The target was a type II toxin-antitoxin system VapC family toxin from the TACK group.

Target sequence: MRLFDTTFIIDLVNGDPGAARLAKTVDEEESFAAISVITVHEYLLGVHLAYTGPKEIQDQLEKARRDMIPYQTIPLTTEIAEESSKVQAQMQRRGETPGLNDLYIASTALTLKLALVTRNAQDFRRIPGLKIETY

Starting minibinder sequence: ESKEELIRLIRAARKHNGHQNDRQSKGLKSLSISQLEKLFKVFMSQTDDEELKKELKSDFREVKRA

Modelled complex:
């Protein structure tokens, strides 16, 4: 039962063998697979930054949306925002300032009790209670 | 029983939102009852049909009481 971030989607699309093996495992297990709405933002932002022609942008947005179809997208709900306030306060009491996108992604995983799948485990290690899965 | 009824309620809430019924239903059985309850609330926050919301909320309360 997993929440995937942008790094996983990119690695999977680029043919990373570890991402491909995990995707196959998830399909075979029929296990729940989700992404945060923040991941949708990050993945589509990459398209807008890489392309400038209107037709190219539309073509690449369509492709990017297809890449995200296998995942249940989770919105930033009031409950998730409340969790993020608690987590941020815990981190700030330790003198830590989290990046907001990472905070919201982690809070989505914490709220739904999902393991976060990411290439960048280091970015999330300081978030209390977060289960992290690498590939 | 309760888990199966929660899954039915989640599918009903997702169907009203008008997309990806079968594909995004995959894996709901892998979730715990606690996770399913939280996921139901997520889909209810996206539903704008007030009559459907009232019906699904009532059904959800009955499932929790059982």
């Amino acid at each position: 039962m997993r929440l995937f971030d942008t790094t996983f989607i990119i690695d999977l699309v680029n043919g990373d063998p570890g991402a491909a093996r995990l995707a196959k495992t998830v399909d075979e297990e029929e296990s729940f697979a989700a992404i945060s709405v923040i991941t949708v933002h990050e993945y589509l932002l990459g398209v807008h930054l890489a392309y400038t022609g209107p037709k190219e942008i539309q073509d690449q947005l369509e492709k990017a949306r297809r890449d995200m179809i296998p995942y249940q997208t989770i919105p930033l709900t009031t409950e998730i925002a409340e969790e993020s306030s608690k987590v941020q306060a815990q981190m700030q009491r330790r003198g830590e300032t989290p990046g907001l996108n990472d905070l919201y992604i982690a809070s989505t995983a914490l709220t739904l009790k999902l393991a976060l799948v990411t290439r960048n485990a280091q970015d999330f290690r300081r978030i209390p209670g977060l289960k992290i899965e690498t590939y | 029983e309760s888990k199966e009824e929660l899954i039915r309620l989640i599918r009903a809430a997702r169907k009203h939102n008008g997309h990806q019924n079968d594909r995004q239903s995959k894996g709901l059985k892998s979730l715990s009852i606690s996770q399913l309850e939280k996921l139901f609330k997520v889909f209810m926050s996206q539903t704008d049909d007030e009559e459907l919301k009232k019906e699904l909320k009532s059904d959800f309360r009955e499932v929790k009481r059982a």

All structures and binding outcomes described here were computed, and none was measured.

## Round 1: Arg14→His

The mutation Arg14→His, in the binder's first helix, was predicted to be neutral. It exchanged a long, positively charged side chain for a shorter, largely uncharged ring. Neither version could be placed reliably on the target, so there were no contacts to compare, and the starting design remained the baseline.

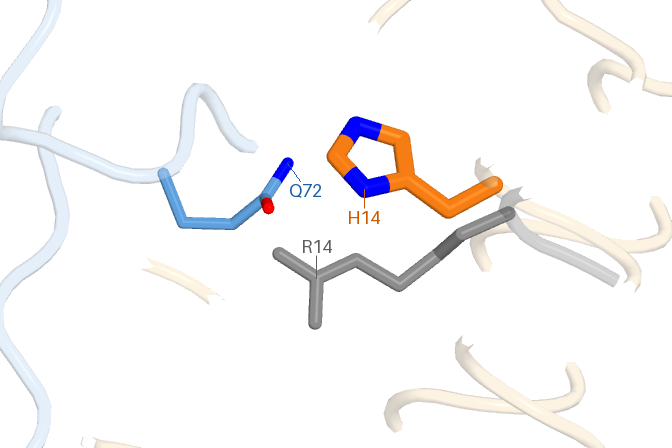
Arg14→His beside target Gln72, with the old side chain in gray, the new one in orange and the target in blue. The close-ups each come from a single predicted structure, whose polar contacts are dashed; a bond that most other predictions lack is treated as absent in the text.

## Round 2: Leu31→Ala

With Leu31→Ala, in the loop between the second and third helices, the binder ranked worse than the baseline. Alanine removed most of a hydrophobic side chain, which may have cost useful packing. The bound arrangement was uncertain both before and after, however, so no particular contact could be blamed.

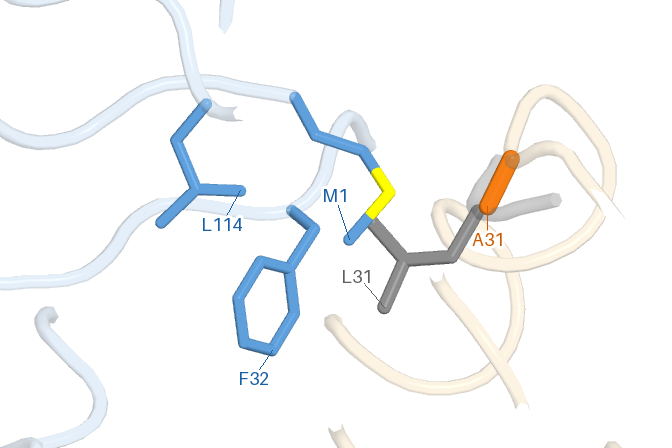
Leu31→Ala with target Met1, Phe32 and Leu114.

## Round 3: Gln24→Glu

Gln24→Glu, in the binder's second helix, left the ranking about the same and was not kept. Glutamate preserved the shape of glutamine while replacing its amide with a negative charge. As neither design had a well-defined binding mode, the result said little about the needs of this position.

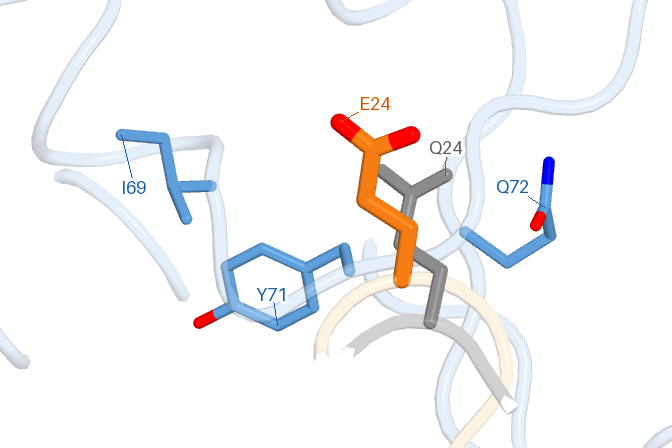
Gln24→Glu with target Ile69, Tyr71 and Gln72.

## Round 4: Ser30→Lys

Ser30→Lys, at the end of the binder's second helix, was predicted to be deleterious. A small hydroxyl-bearing side chain gave way to a long, positively charged one. The binder's position on the target stayed unresolved, leaving the loss without a structural explanation.

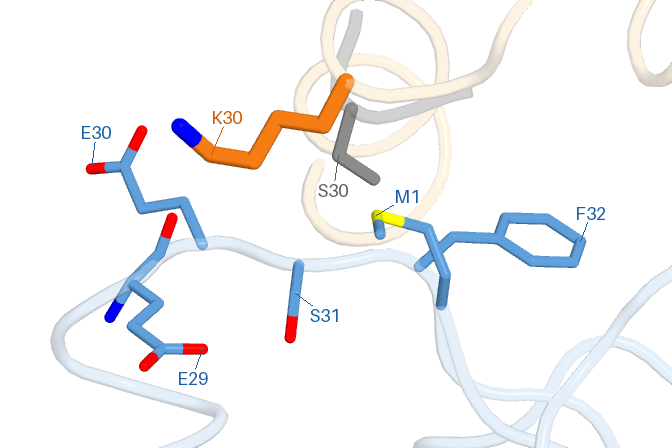
Ser30→Lys with target Met1, Glu29, Glu30, Ser31 and Phe32.

## Round 5: Leu31→Phe

The design carrying Leu31→Phe was expected to be a weaker binder than the baseline. Again there were no dependable contacts to examine. Since alanine and phenylalanine had both fared worse, this loop position seemed to favor the intermediate size or branched shape of leucine.

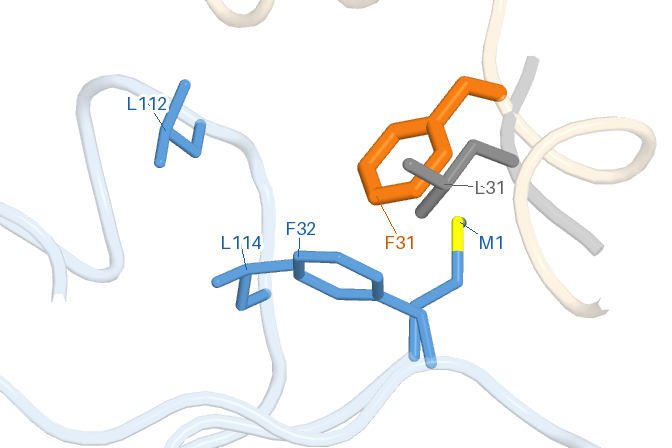
Leu31→Phe with target Met1, Phe32, Leu112 and Leu114.

## Round 6: Gly27→Arg

Gly27→Arg, in the binder's second helix, ranked better and became the new baseline. For the first time, the binder adopted a well-defined position on the target. Where glycine had offered no side chain, Arg27 formed a salt bridge with target Asp27, lay against target Glu30 and Ser31, and hydrogen-bonded to the backbone of that serine.

Arginine's reach and positive charge probably suited this acidic patch. Replacing a flexible glycine may also have steadied the helix.

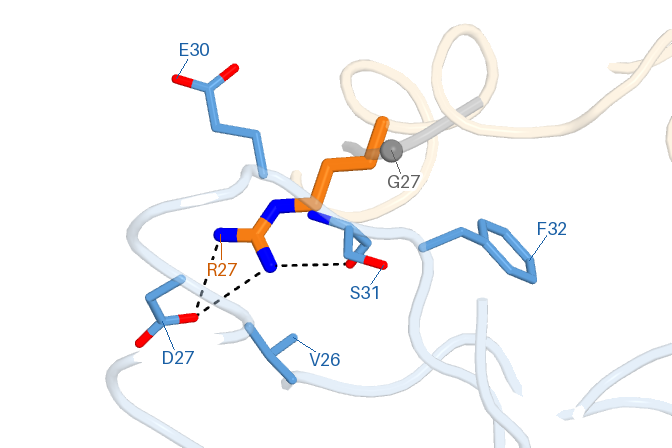
Gly27→Arg with target Val26, Asp27, Glu30, Ser31 and Phe32.

## Round 7: Ser30→Lys

Repeated on the Arg27 baseline, Ser30→Lys ranked far worse. Binder Ser30 had rested against target Met1 and hydrogen-bonded to the backbone of target Phe32, whereas the lysine variant could not be placed with confidence. Serine can bond to a backbone at close range, and lysine was probably too long to reproduce that geometry.

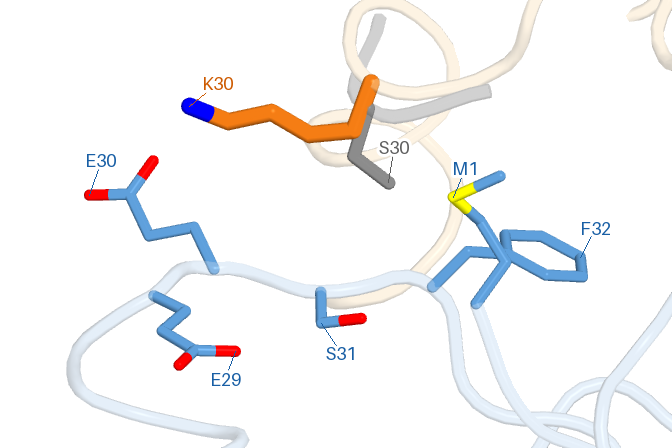
Ser30→Lys beside target Met1 and the stretch from Glu29 to Phe32.

## Round 8: Arg27→Gln

The binder mutation Arg27→Gln was predicted to be deleterious. It removed the charge that had paired with target Asp27, and the binding mode became uncertain again. Glutamine sits well in helices and can donate hydrogen bonds, so the benefit of arginine probably involved its charge and reach as well as any effect of replacing glycine.

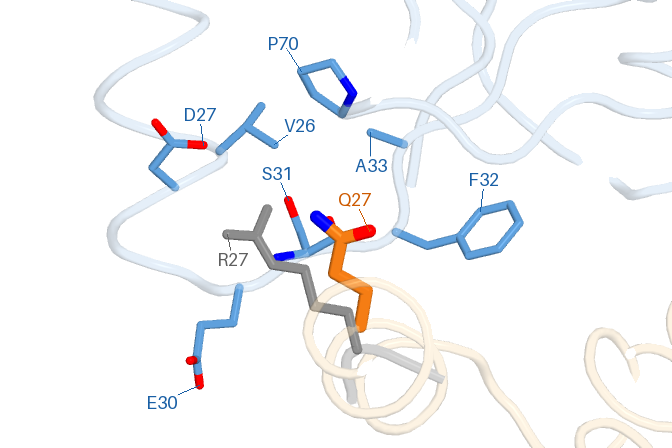
Arg27→Gln with target residues including Asp27, Glu30 and Ser31.

## Round 9: Leu39→Arg

Leu39→Arg, in the third helix, gave a design expected to be a much weaker binder. Leucine had packed against target Phe32 and Leu112, and with arginine no reliable complex emerged. The likely cause was the cost of burying a charge against nonpolar side chains, a very different setting from the acidic patch facing binder Arg27.

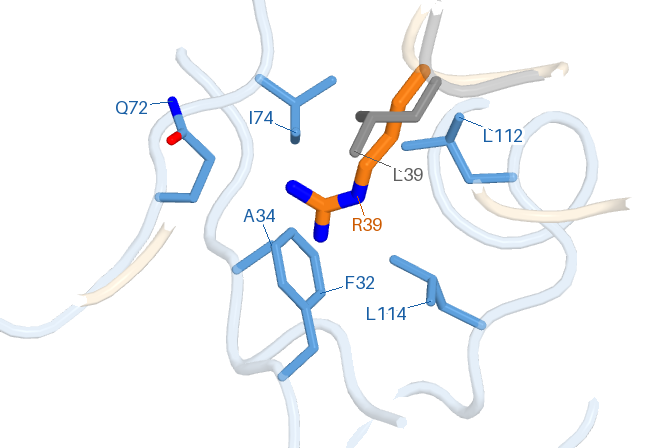
Leu39→Arg overlaid on the baseline's pose, with target residues including Phe32, Ile74, Leu112 and Leu114.

## Round 10: Gln35→Val

Near the start of the binder's third helix, Gln35→Val ranked worse than the baseline. Glutamine had made a hydrogen bond to the backbone of target Lys113, while the valine variant had no settled placement. Valine's short, nonpolar side chain cannot make such a bond, and its branching near the backbone is less favorable in a helix. Either property could have contributed.

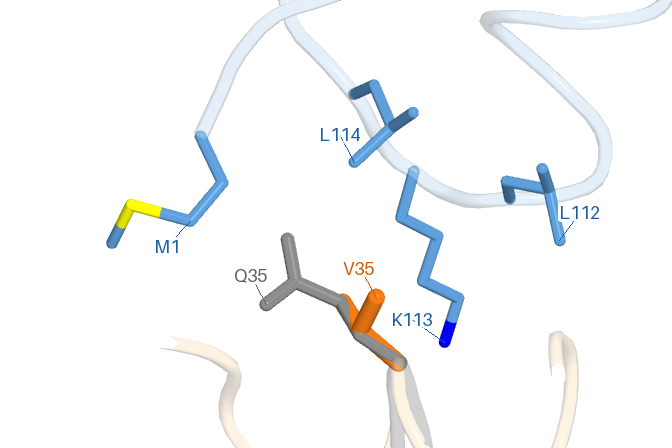
Gln35→Val with target Met1, Leu112, Lys113 and Leu114.

## Round 11: Gln35→Trp

At the same binder position, Gln35→Trp was predicted to be strongly deleterious. The amide that had bonded to the backbone of target Lys113 was gone, and the complex was again poorly defined. Tryptophan has a hydrogen-bond donor, but holds it in a bulky, rigid ring. Together, the two substitutions suggested a preference for a slender, flexible polar side chain.

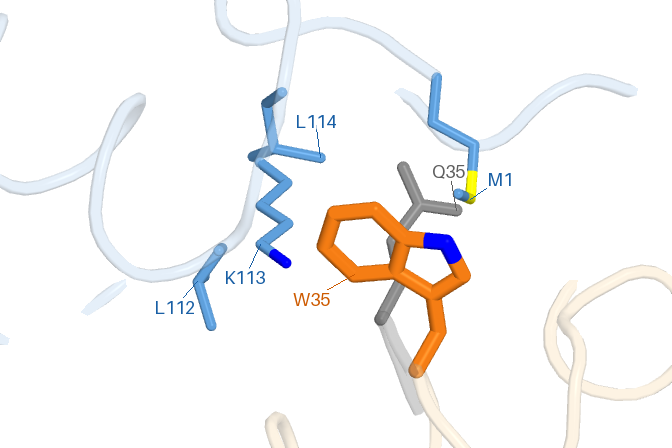
Gln35→Trp with target Met1, Leu112, Lys113 and Leu114.

## Round 12: Phe43→Leu

A weaker binder was expected from Phe43→Leu, further along the third helix. The phenyl ring had lain against target Gln72, and without it the binder's placement became unreliable. Leucine kept the position hydrophobic, so the size or flat face of the ring appeared to matter too.

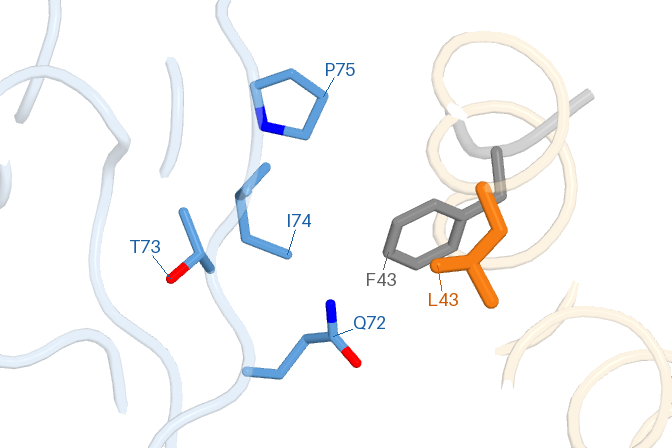
Phe43→Leu with target Gln72, Thr73, Ile74 and Pro75.

## Round 13: Lys38→Ala

Lys38→Ala, also in the binder's third helix, was predicted to be beneficial and joined Arg27 in the baseline. Lysine had formed a salt bridge with target Glu79 and touched target Leu112, and alanine kept only the latter contact. Elsewhere, binder Phe43 gained packing against target Pro75 and binder Gln46 against target Thr77, while binder Ser34 lost a hydrogen bond to target Lys113.

The small, helix-favoring alanine may have let the helix settle more snugly. Exposed salt bridges often contribute little, which could explain why this one was dispensable.

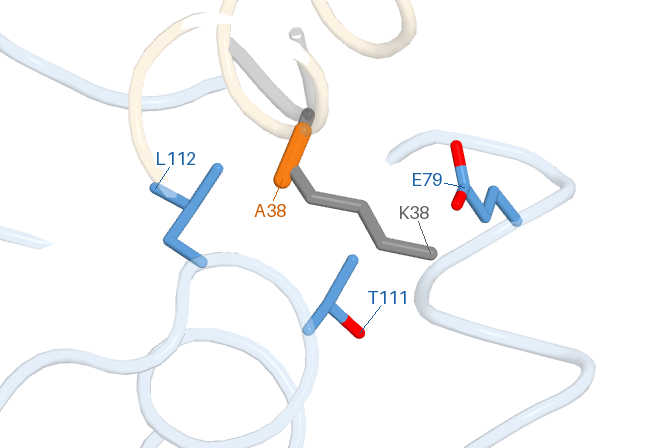
Lys38→Ala with target Glu79, Thr111 and Leu112.

## Round 14: Arg14→Thr

With Arg14→Thr in its first helix, the binder ranked far better, and the mutation was carried forward. Arginine had hydrogen-bonded to target Gln72, whereas threonine made no persistent contact with the target. The only contact gained was between binder Ser30 and target Met1.

These changes did not readily explain so large an improvement. Removing arginine may have relieved crowding around target Gln72. Histidine had been neutral here, although it was tested before the binder had a defined binding mode.

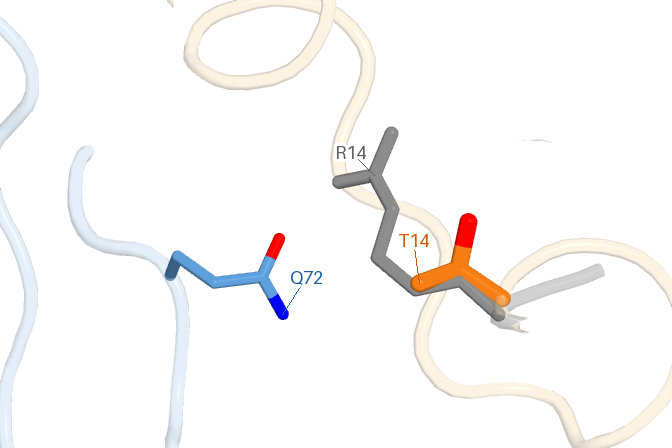
Arg14→Thr beside target Gln72.

## Round 15: Asn21→Asp

Asn21→Asp, in the loop before the binder's second helix, was predicted to be deleterious. Both side chains touched target Gln72, but only asparagine hydrogen-bonded to the backbone of target Ile69 and Tyr71. The salt bridge from binder Arg23 to target Asp27 also disappeared. Aspartate lacks the amide hydrogens needed to bond to backbone carbonyls, which probably loosened the loop and the adjoining helix.

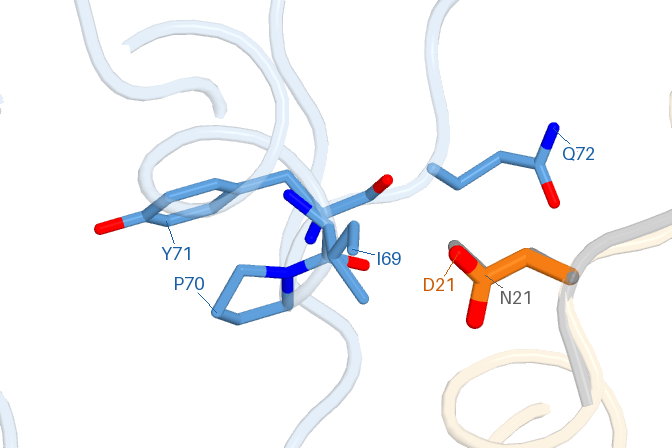
Asn21→Asp with target Ile69, Pro70, Tyr71 and Gln72.

## Round 16: Phe43→Tyr

The binder carrying Phe43→Tyr ranked worse than the baseline. Tyrosine retained the packing against target Gln72, Ile74 and Pro75, and added hydrogen bonds to target Gln72 and the backbone of Thr73. However, binder His19 lost its packing against target Pro75, as did binder Asn21 against target Gln72. Accommodating the hydroxyl may have displaced the binder's loop, at a cost greater than the new bonds repaid.

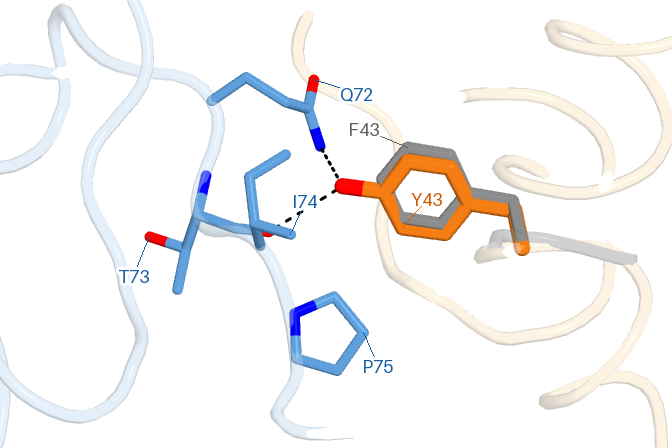
Phe43→Tyr with target Gln72, Thr73, Ile74 and Pro75.

## Round 17: Ser30→Lys

On the baseline containing Thr14, Arg27 and Ala38, Ser30→Lys was expected to give a weaker binder. This time the complex remained well defined. Lysine kept the contact with target Met1 and reached target Glu30, though without forming a salt bridge, and the hydrogen bond to the backbone of target Phe32 was lost. This supported the inference that serine's short-range bond was worth more than the added contact.

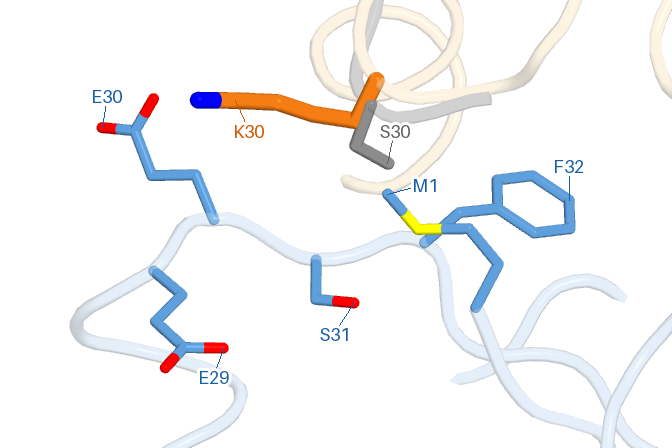
Ser30→Lys with target residues including Met1, Glu30 and Phe32.

## Round 18: Gln24→Lys

Gln24→Lys, in the binder's second helix, ranked far worse. Glutamine had nestled among target Phe32, Ala33, Tyr71 and Gln72, hydrogen-bonding to the backbone of Ala33 and Pro70. Lysine touched only target Tyr71 and Gln72, and bonded to the backbone of Tyr71 instead.

Although binder Ser30 gained a contact with target Ser31, binder His19 lost its backbone hydrogen bond to target Gln72 and its packing against Pro75, and binder Asn21 lost its bond to the backbone of target Ile69. The glutamine amide, both a donor and an acceptor, apparently bridged two target segments in a way that lysine could not.

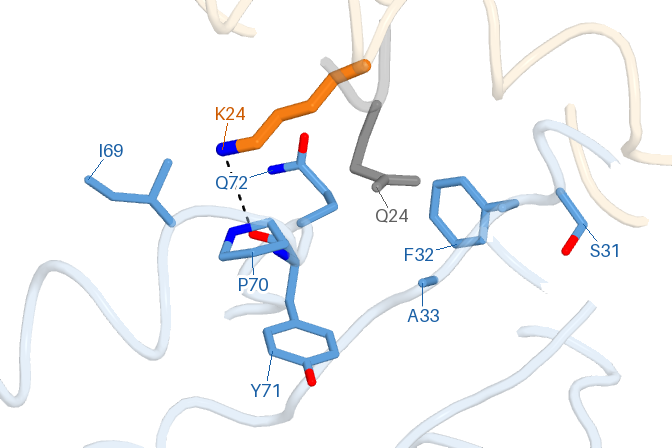
Gln24→Lys with target residues including Phe32, Ala33, Pro70, Tyr71 and Gln72.

## The final design and the target's preferences

The best design was the one from round 14, which combined Gly27→Arg, Lys38→Ala and Arg14→Thr. It ranked far better than the starting design, and its interface was predicted with confidence.

Final sequence: ESKEELIRLIRAATKHNGHQNDRQSKRLKSLSISQLEALFKVFMSQTDDEELKKELKSDFREVKRA

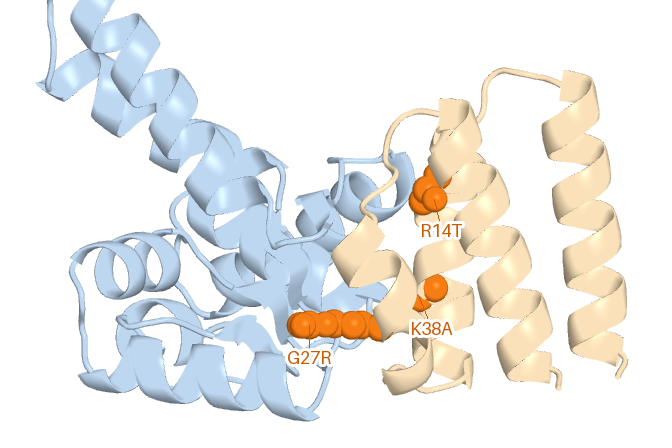
The whole final complex, with the target in pale blue, the binder in pale orange and the side chains that differ from the start as orange spheres.

The predictions favored a binder that offered positive charge to target Asp27, through arginine at position 27 supported by Arg23. They also favored neutral polar side chains that could bond to the target's backbone: amides at binder positions 21, 24 and 35, and serine at 30. Once the binding mode was defined, each charged or hydrophobic replacement tried at these four positions ranked worse.

The target's nonpolar surface was best matched by binder Leu31 against target Met1 and Phe32, binder Leu39 against target Phe32 and Leu112, and binder Phe43 against target Gln72, Ile74 and Pro75. Binder His19, Leu28, Val42 and Gln46 added packing but were never varied. The predictions argued against resizing Leu31, placing arginine at position 39, or exchanging Phe43 for leucine or tyrosine.

At binder positions 14 and 38, the small residues threonine and alanine were preferred to long, positively charged ones, even at the expense of polar contacts. An additional hydrogen bond or salt bridge was therefore no guarantee of stronger predicted binding, and had to be weighed against its effect on the rest of the interface.